# Shaping a nanobody interface against a carrier domain

A surface that mixes exposed hydrocarbon with charged groups poses a double problem: a binder must cover the nonpolar side chains while leaving their polar neighbours with partners or with water. The site considered here, on a carrier domain-containing protein from Candidatus Gottesmanbacteria, sets helical leucines and isoleucines beside an arginine and an aspartate-rich loop.

The target sequence is: MNNLGSIKNIISEQFGVSDNIIEPDAKLASDLNLTQLEIIDILTILSRKLKFALPDNIDIESIKSVSDIQNLIEENSEDL

The starting nanobody is: EVQLVESGGGLVQAGGSLRLSCVASGITEPLLAYAWYRQPPGNERDWVATIFGDSKLYADSVKGRFTVSRDNAKNTLYLQMNSLEPEDTATYYCWDLDREIWGQGTLVTVSS

Modelled complex:
């Protein structure tokens, strides 16, 4: 849960999604009504704020849930 | 400092094609997250296409007609525009999603 707060803040602030439905198993498209373009925006904002590198070969189709974002951050974070 | 320079715009007749280029200077890493926007005369900038890692996304109005691509060896993003319509007339901008910088734009005019 070390990055969930940041994910929630960005999604709720930028896209008006209620904090209480932003859970690790929530589906970004069907549960949170986010488009792929919006998800890309979220990922780029998170990359800057949390100072991790997005993979060069990232495939947006693989990012479907909040937990997918959490895993992406954890897998690409350096010790900070 | 990173700068984006678009080129390839011009006057073209409806049904024609153009390829736009966006050269990203000052970059040493692969081009990861880039977008094309367009601003029709007297209107706001509208999203056209995004390239994000291995993914390419398009606005409905251009899907099937426009293709975004990149050549990392040349630090260049491309927009291939086919079957152009007068409604495609706009200044086209390249946008770096990570650095939040715009290019200066290239004008495309599609005549009927």
């Amino acid at each position: 849960m070390n990055n969930l707060g940041s994910i929630k803040n960005i999604i709720s602030e930028q896209f008006g999604v209620s904090d209480n439905i932003i859970e690790p198993d929530a589906k970004l498209a069907s549960d949170l009504n986010l488009t792929q373009l919006e998800i890309i925006d979220i990922l780029t904002i998170l990359s800057r704020k949390l100072k991790f590198a997005l993979p060069d070969n990232i495939d947006i189709e693989s990012i479907k849930s909040v937990s997918d974002i959490q895993n992406l951050i954890e897998e690409n974070s350096e010790d900070l | 400092e990173v700068q984006l320079v678009e080129s390839g715009g011009g006057l073209v007749q409806a049904g024609g094609s153009l390829r736009l280029s966006c050269v990203a200077s000052g970059i040493t890493e692969p081009l990861l997250a880039y977008a094309w926007y367009r601003q029709p005369p007297g209107n706001e900038r509208d999203w056209v296409a995004t390239i994000f890692g291995d993914s390419k996304l398009y606005a409905d109005s251009v899907k099937g007609r426009f293709t975004v691509s990149r050549d990392n060896a040349k630090n260049t993003l491309y927009l291939q525009m086919n079957s152009l319509e007068p409604e495609d007339t706009a200044t086209y901008y390249c946008w770096d999603l990570d650095r939040e910088i715009w290019g200066q734009g290239t004008l495309v005019t599609v005549s009927s």

Residues are numbered sequentially along each chain, not by an antibody scheme. All structures and outcomes are computed predictions, untested by experiment. Each design is made from the running best and compared with it.

## CDR2 between helix and loop

When the binder replacement F52V is modelled, the complex is strongly destabilized. F52, in CDR2, lies against target I40, L43, L54, I58 and I60, bridging helix and loop. With valine the nanobody cannot be placed reliably, plausibly because so short a side chain cannot span this hydrophobic patch.

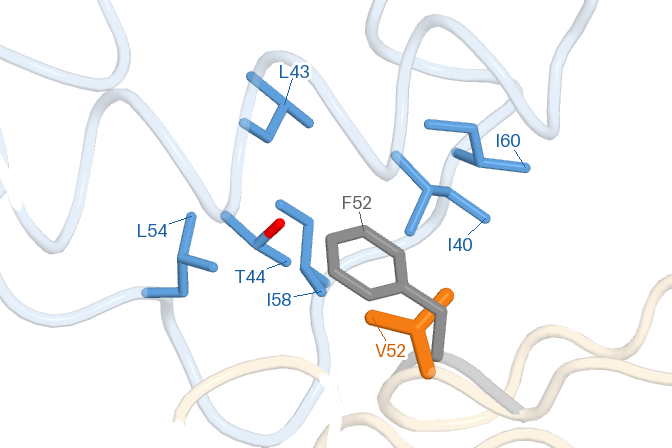
F52V is laid onto the earlier pose near target I40, L43, L54, I58 and I60, with the old side chain gray, the new one orange and target residues blue. Throughout, dashed lines are the polar contacts of just the one model drawn; the text follows the consensus of the predictions, so the two can differ.

For D54K, the finding is that predicted binding improves. Lysine keeps this CDR2 position's contact with target N57 and its main-chain hydrogen bond to I58, and also reaches D59. A positive charge probably suits the acidic loop better than a negative one. This design becomes the running best.

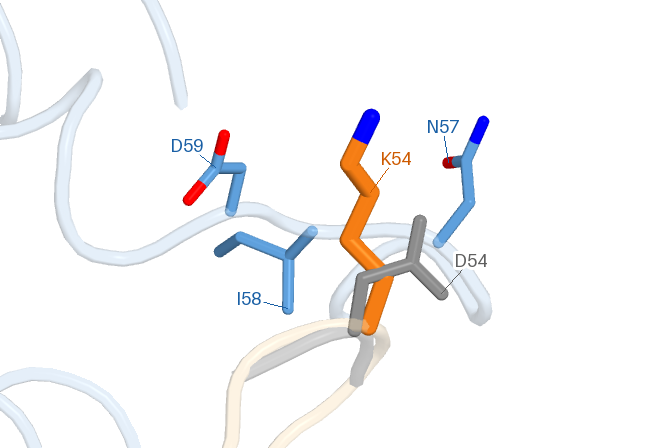
D54K is shown with target N57, I58 and D59.

What G53Q produces is much weaker predicted binding. The CDR2 glycine only grazes target D56, N57 and I58, and the glutamine design has no dependable bound arrangement. There may be little room for a side chain here, or the turn may need glycine's backbone freedom.

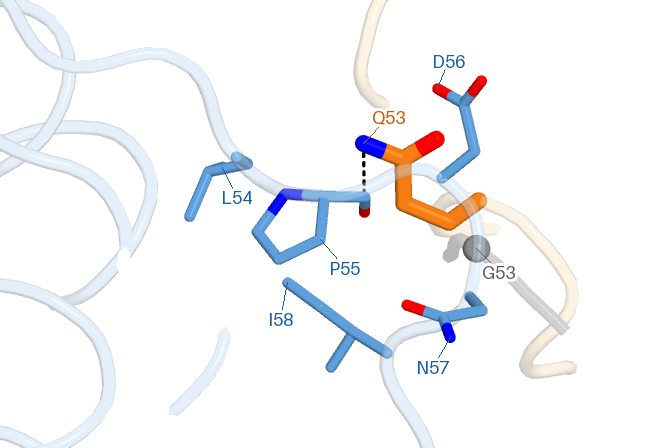
G53Q is shown beside the target loop from L54 to I58.

Checked in silico, P30N with G53N looks like a large step down. Binder P30, in CDR1, rests on target D56, while G53 skirts the same loop. No trustworthy complex emerges once both are replaced, and this design alone cannot apportion the loss.

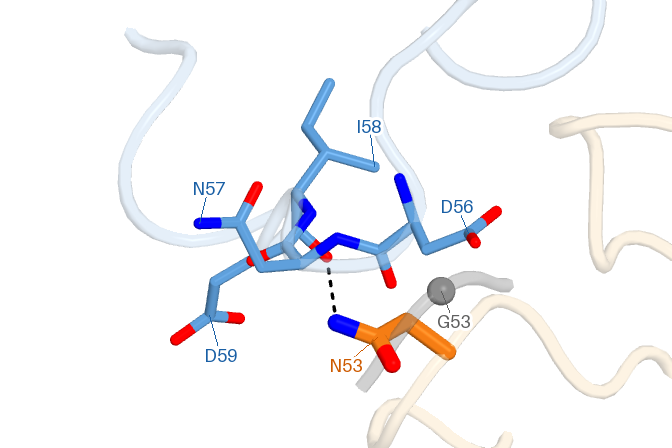
G53N is shown with target D56, N57, I58 and D59.

## The flanks of the hydrophobic patch

Following L57N, the target is expected to be bound far worse than by the running best. The CDR2 leucine lies against target Q36 and I40; asparagine hydrogen-bonds to Q36 but leaves I40. Binder L97 picks up I40, while binder E100 comes near the like-charged target D41. The new hydrogen bond apparently cannot offset the altered packing and possible repulsion.

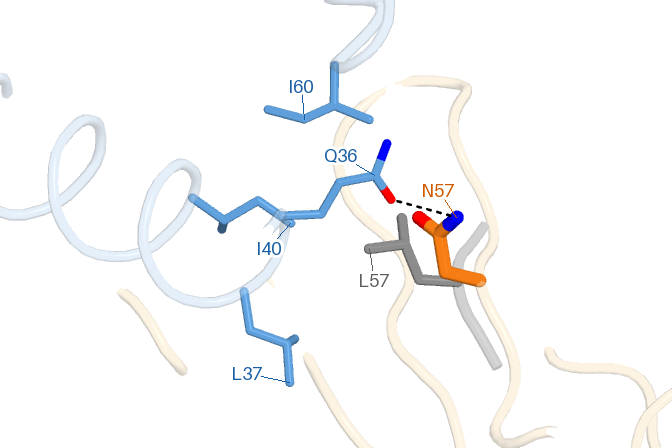
L57N is shown with target Q36, L37, I40 and I60.

Modelling L32W leaves the complex much less stable. Tryptophan meets target L54 and D56, as the CDR1 leucine does, but binder P30 loses its contact with D56. The bulky ring may displace the neighbouring part of CDR1.

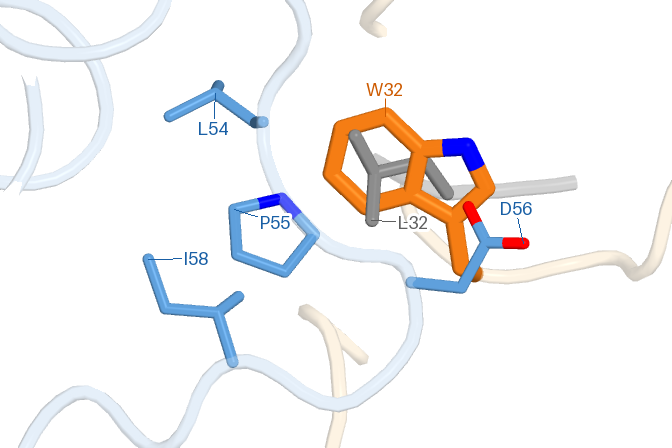
L32W is shown with target L54, P55, D56 and I58.

The conclusion for P30N alone is that predicted binding holds steady. Packing against target D56 gives way to a hydrogen bond with it, seemingly an even exchange, and the running best keeps proline. This points to G53N as the likely source of the earlier pair's loss.

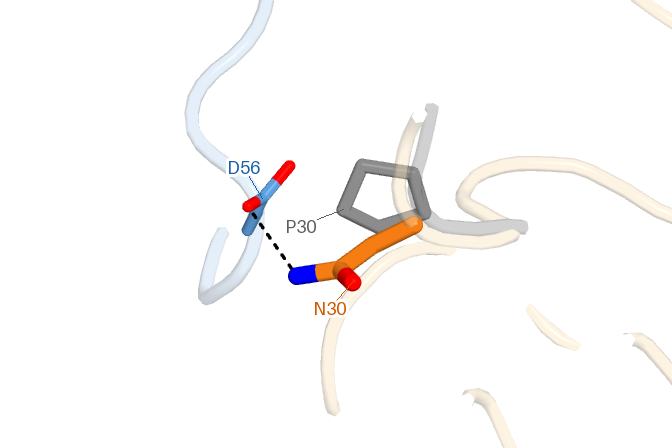
P30N is shown with target D56.

## Along the target helix and its adjoining loop

L97P yields far weaker computed binding. The CDR3 leucine sits against target T44, whereas proline merely brushes R48, and binder P30 again loses target D56. Proline's short reach and constrained backbone may both remove helix packing and shift the nanobody's seating.

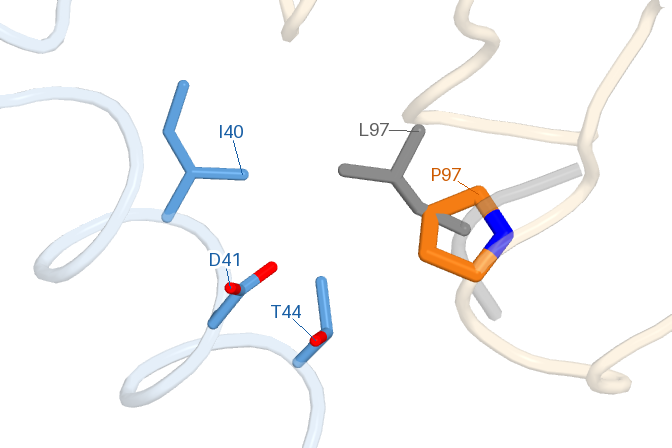
L97P is shown with target I40, D41 and T44.

Examined computationally, G53E appears to be a severe downgrade. Where glycine lightly touches target D56, N57 and I58, glutamate leaves no credible placement. Repulsion from the acidic loop could contribute, but neutral glutamine also fares badly, suggesting a problem of space or backbone shape.

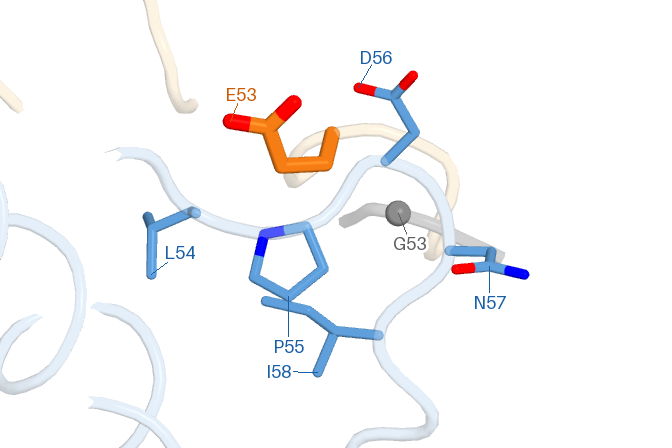
G53E is shown beside target residues L54 to I58.

With P30N and L97Y together, the target is predicted to be bound better than by the running best. Binder N30 hydrogen-bonds to target D56, and Y97 retains the contact with target T44 while extending to I40. Since P30N alone changes little, the gain probably comes from tyrosine covering more of the helix. Both replacements are carried forward.

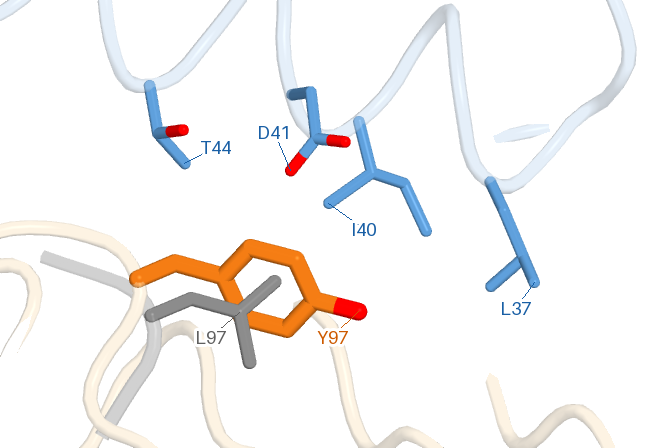
L97Y is shown with target L37, I40, D41 and T44.

## The CDR2 contact face

When L57H is modelled, the complex is greatly destabilized. Histidine touches target Q36 and I40 just as leucine does, so the contacts do not explain the result. Its greater polarity, shared with asparagine, is one possible cause.

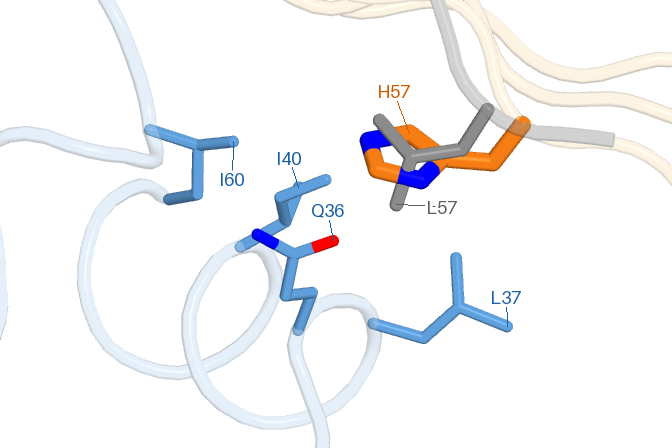
L57H is shown with target Q36, L37, I40 and I60.

The result for F52L is that predicted binding deteriorates sharply. Leucine keeps target I40 and I58 but gives up L43, L54 and I60, although binder T50 now meets I40. Hydrophobic character alone seems insufficient without the breadth of the phenyl ring.

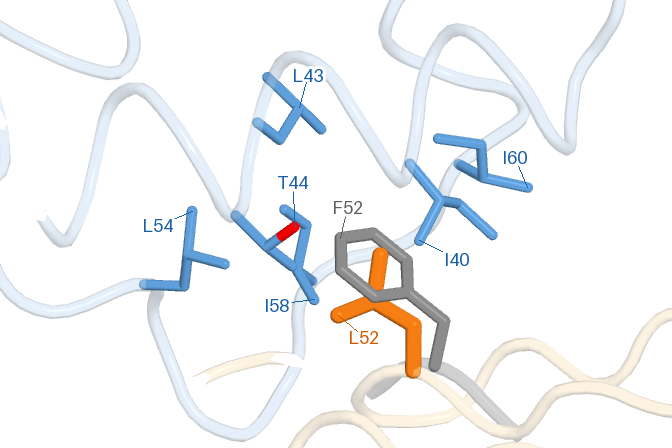
F52L is shown with target I40, L43, L54, I58 and I60.

What F52N brings is far weaker modelled binding. The ring that joins the target's helix and loop is gone, and no reliable bound geometry is found. A small polar amide is presumably a poor match for leucines and isoleucines in both size and chemistry.

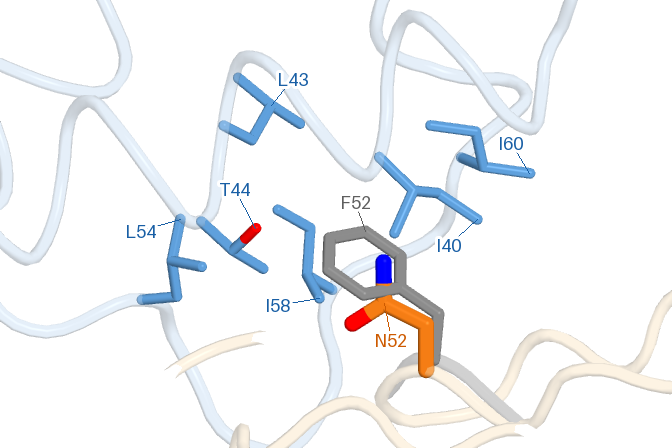
F52N is laid onto the earlier pose near target I40, L43, L54, I58 and I60.

Assessed in silico, G53S with S55T looks like a major setback. Binder S53 contacts target I58 and hydrogen-bonds to the backbone of D56 and I58. Binder T55 still touches target I60 but lacks serine's hydrogen bonds to D59 and the I60 backbone. The main-chain bonds from binder K54 to target I58 and from binder D98 to target R48 also disappear, and binder L57 moves from target I40 to L37. The new bonds seem to come at the expense of an existing network, though neither replacement can be singled out.

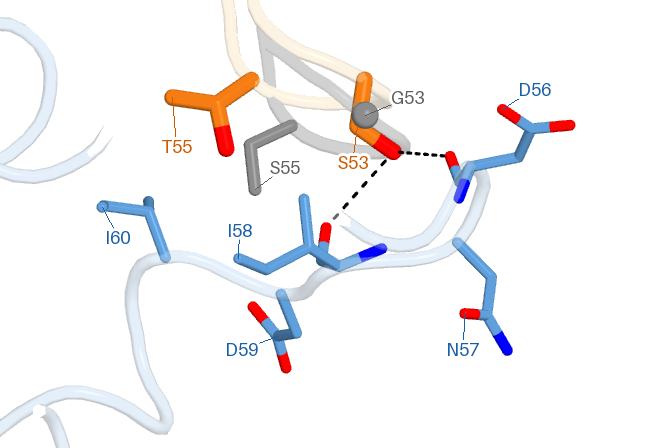
G53S and S55T are shown with target residues D56 to I60.

## CDR3 around target T44 and R48

After Y97S and E100S, the target is expected to be held much less well than by the running best. Binder Y97 covers target I40 and T44, and E100 lies against target R48 in a salt bridge. The serines make only glancing contact, and binder L57 also loses target I40. Lost packing and lost charge pairing may both matter, but their shares are unresolved.

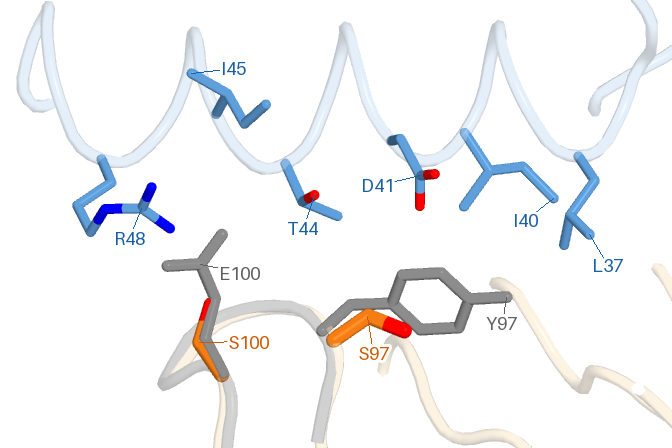
Y97S and E100S are shown with target I40, D41, T44 and R48.

When D98L is modelled, the complex is stabilized. The aspartate's backbone hydrogen-bonds to target R48, whereas leucine instead rests against T44. Added nonpolar contact, perhaps with the removal of a negative charge facing an acidic protein, appears to outweigh that bond. The replacement is kept.

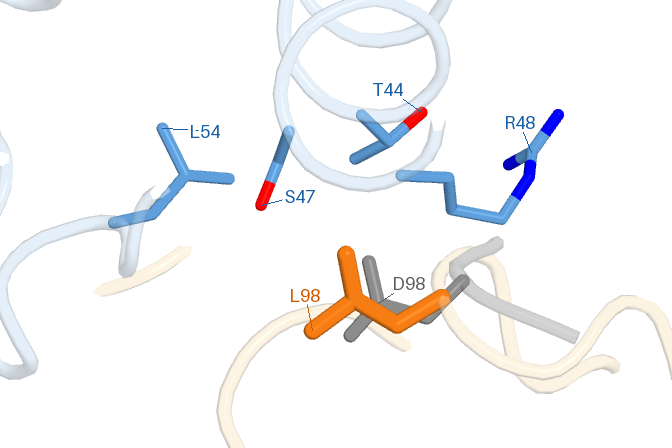
D98L is shown with target T44, S47, R48 and L54.

## The assembled interface

The best design overall carries P30N, D54K, L97Y and D98L. It is predicted to bind far better than the starting nanobody, and its interface is modelled with confidence.

Its sequence is: EVQLVESGGGLVQAGGSLRLSCVASGITENLLAYAWYRQPPGNERDWVATIFGKSKLYADSVKGRFTVSRDNAKNTLYLQMNSLEPEDTATYYCWDYLREIWGQGTLVTVSS

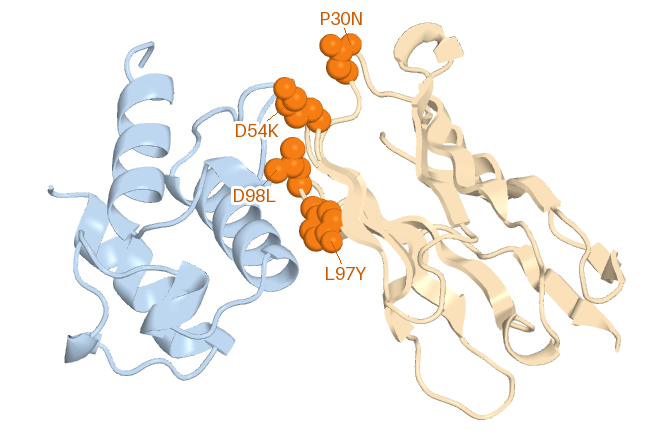
The whole final complex is shown with the target pale blue, the binder pale orange and side chains that differ from the start as orange spheres.

The predictions favor a binder centred on CDR2, with phenylalanine at 52 spanning the hydrophobic patch, glycine at 53 beside the loop and leucine at 57 against target I40. They favor lysine over aspartate at binder 54, and the best design retains the hydrogen bonds of S55. In CDR3, tyrosine at 97 and leucine at 98 cover the target helix, while E100 pairs with target R48; neither S55 nor E100 is varied alone. In CDR1, position 30 accepts proline or asparagine, and 32 prefers leucine to tryptophan. Framework W47 contacts target L37, but its importance is untested.

The models argue against shrinking binder position 52, adding a side chain at 53, making 57 polar or placing proline at 97. Hydrogen bonds gained at the cost of established contacts bring no predicted advantage here; the favored changes extend packing along the helix and complement the loop's charge while leaving the hydrophobic centre intact.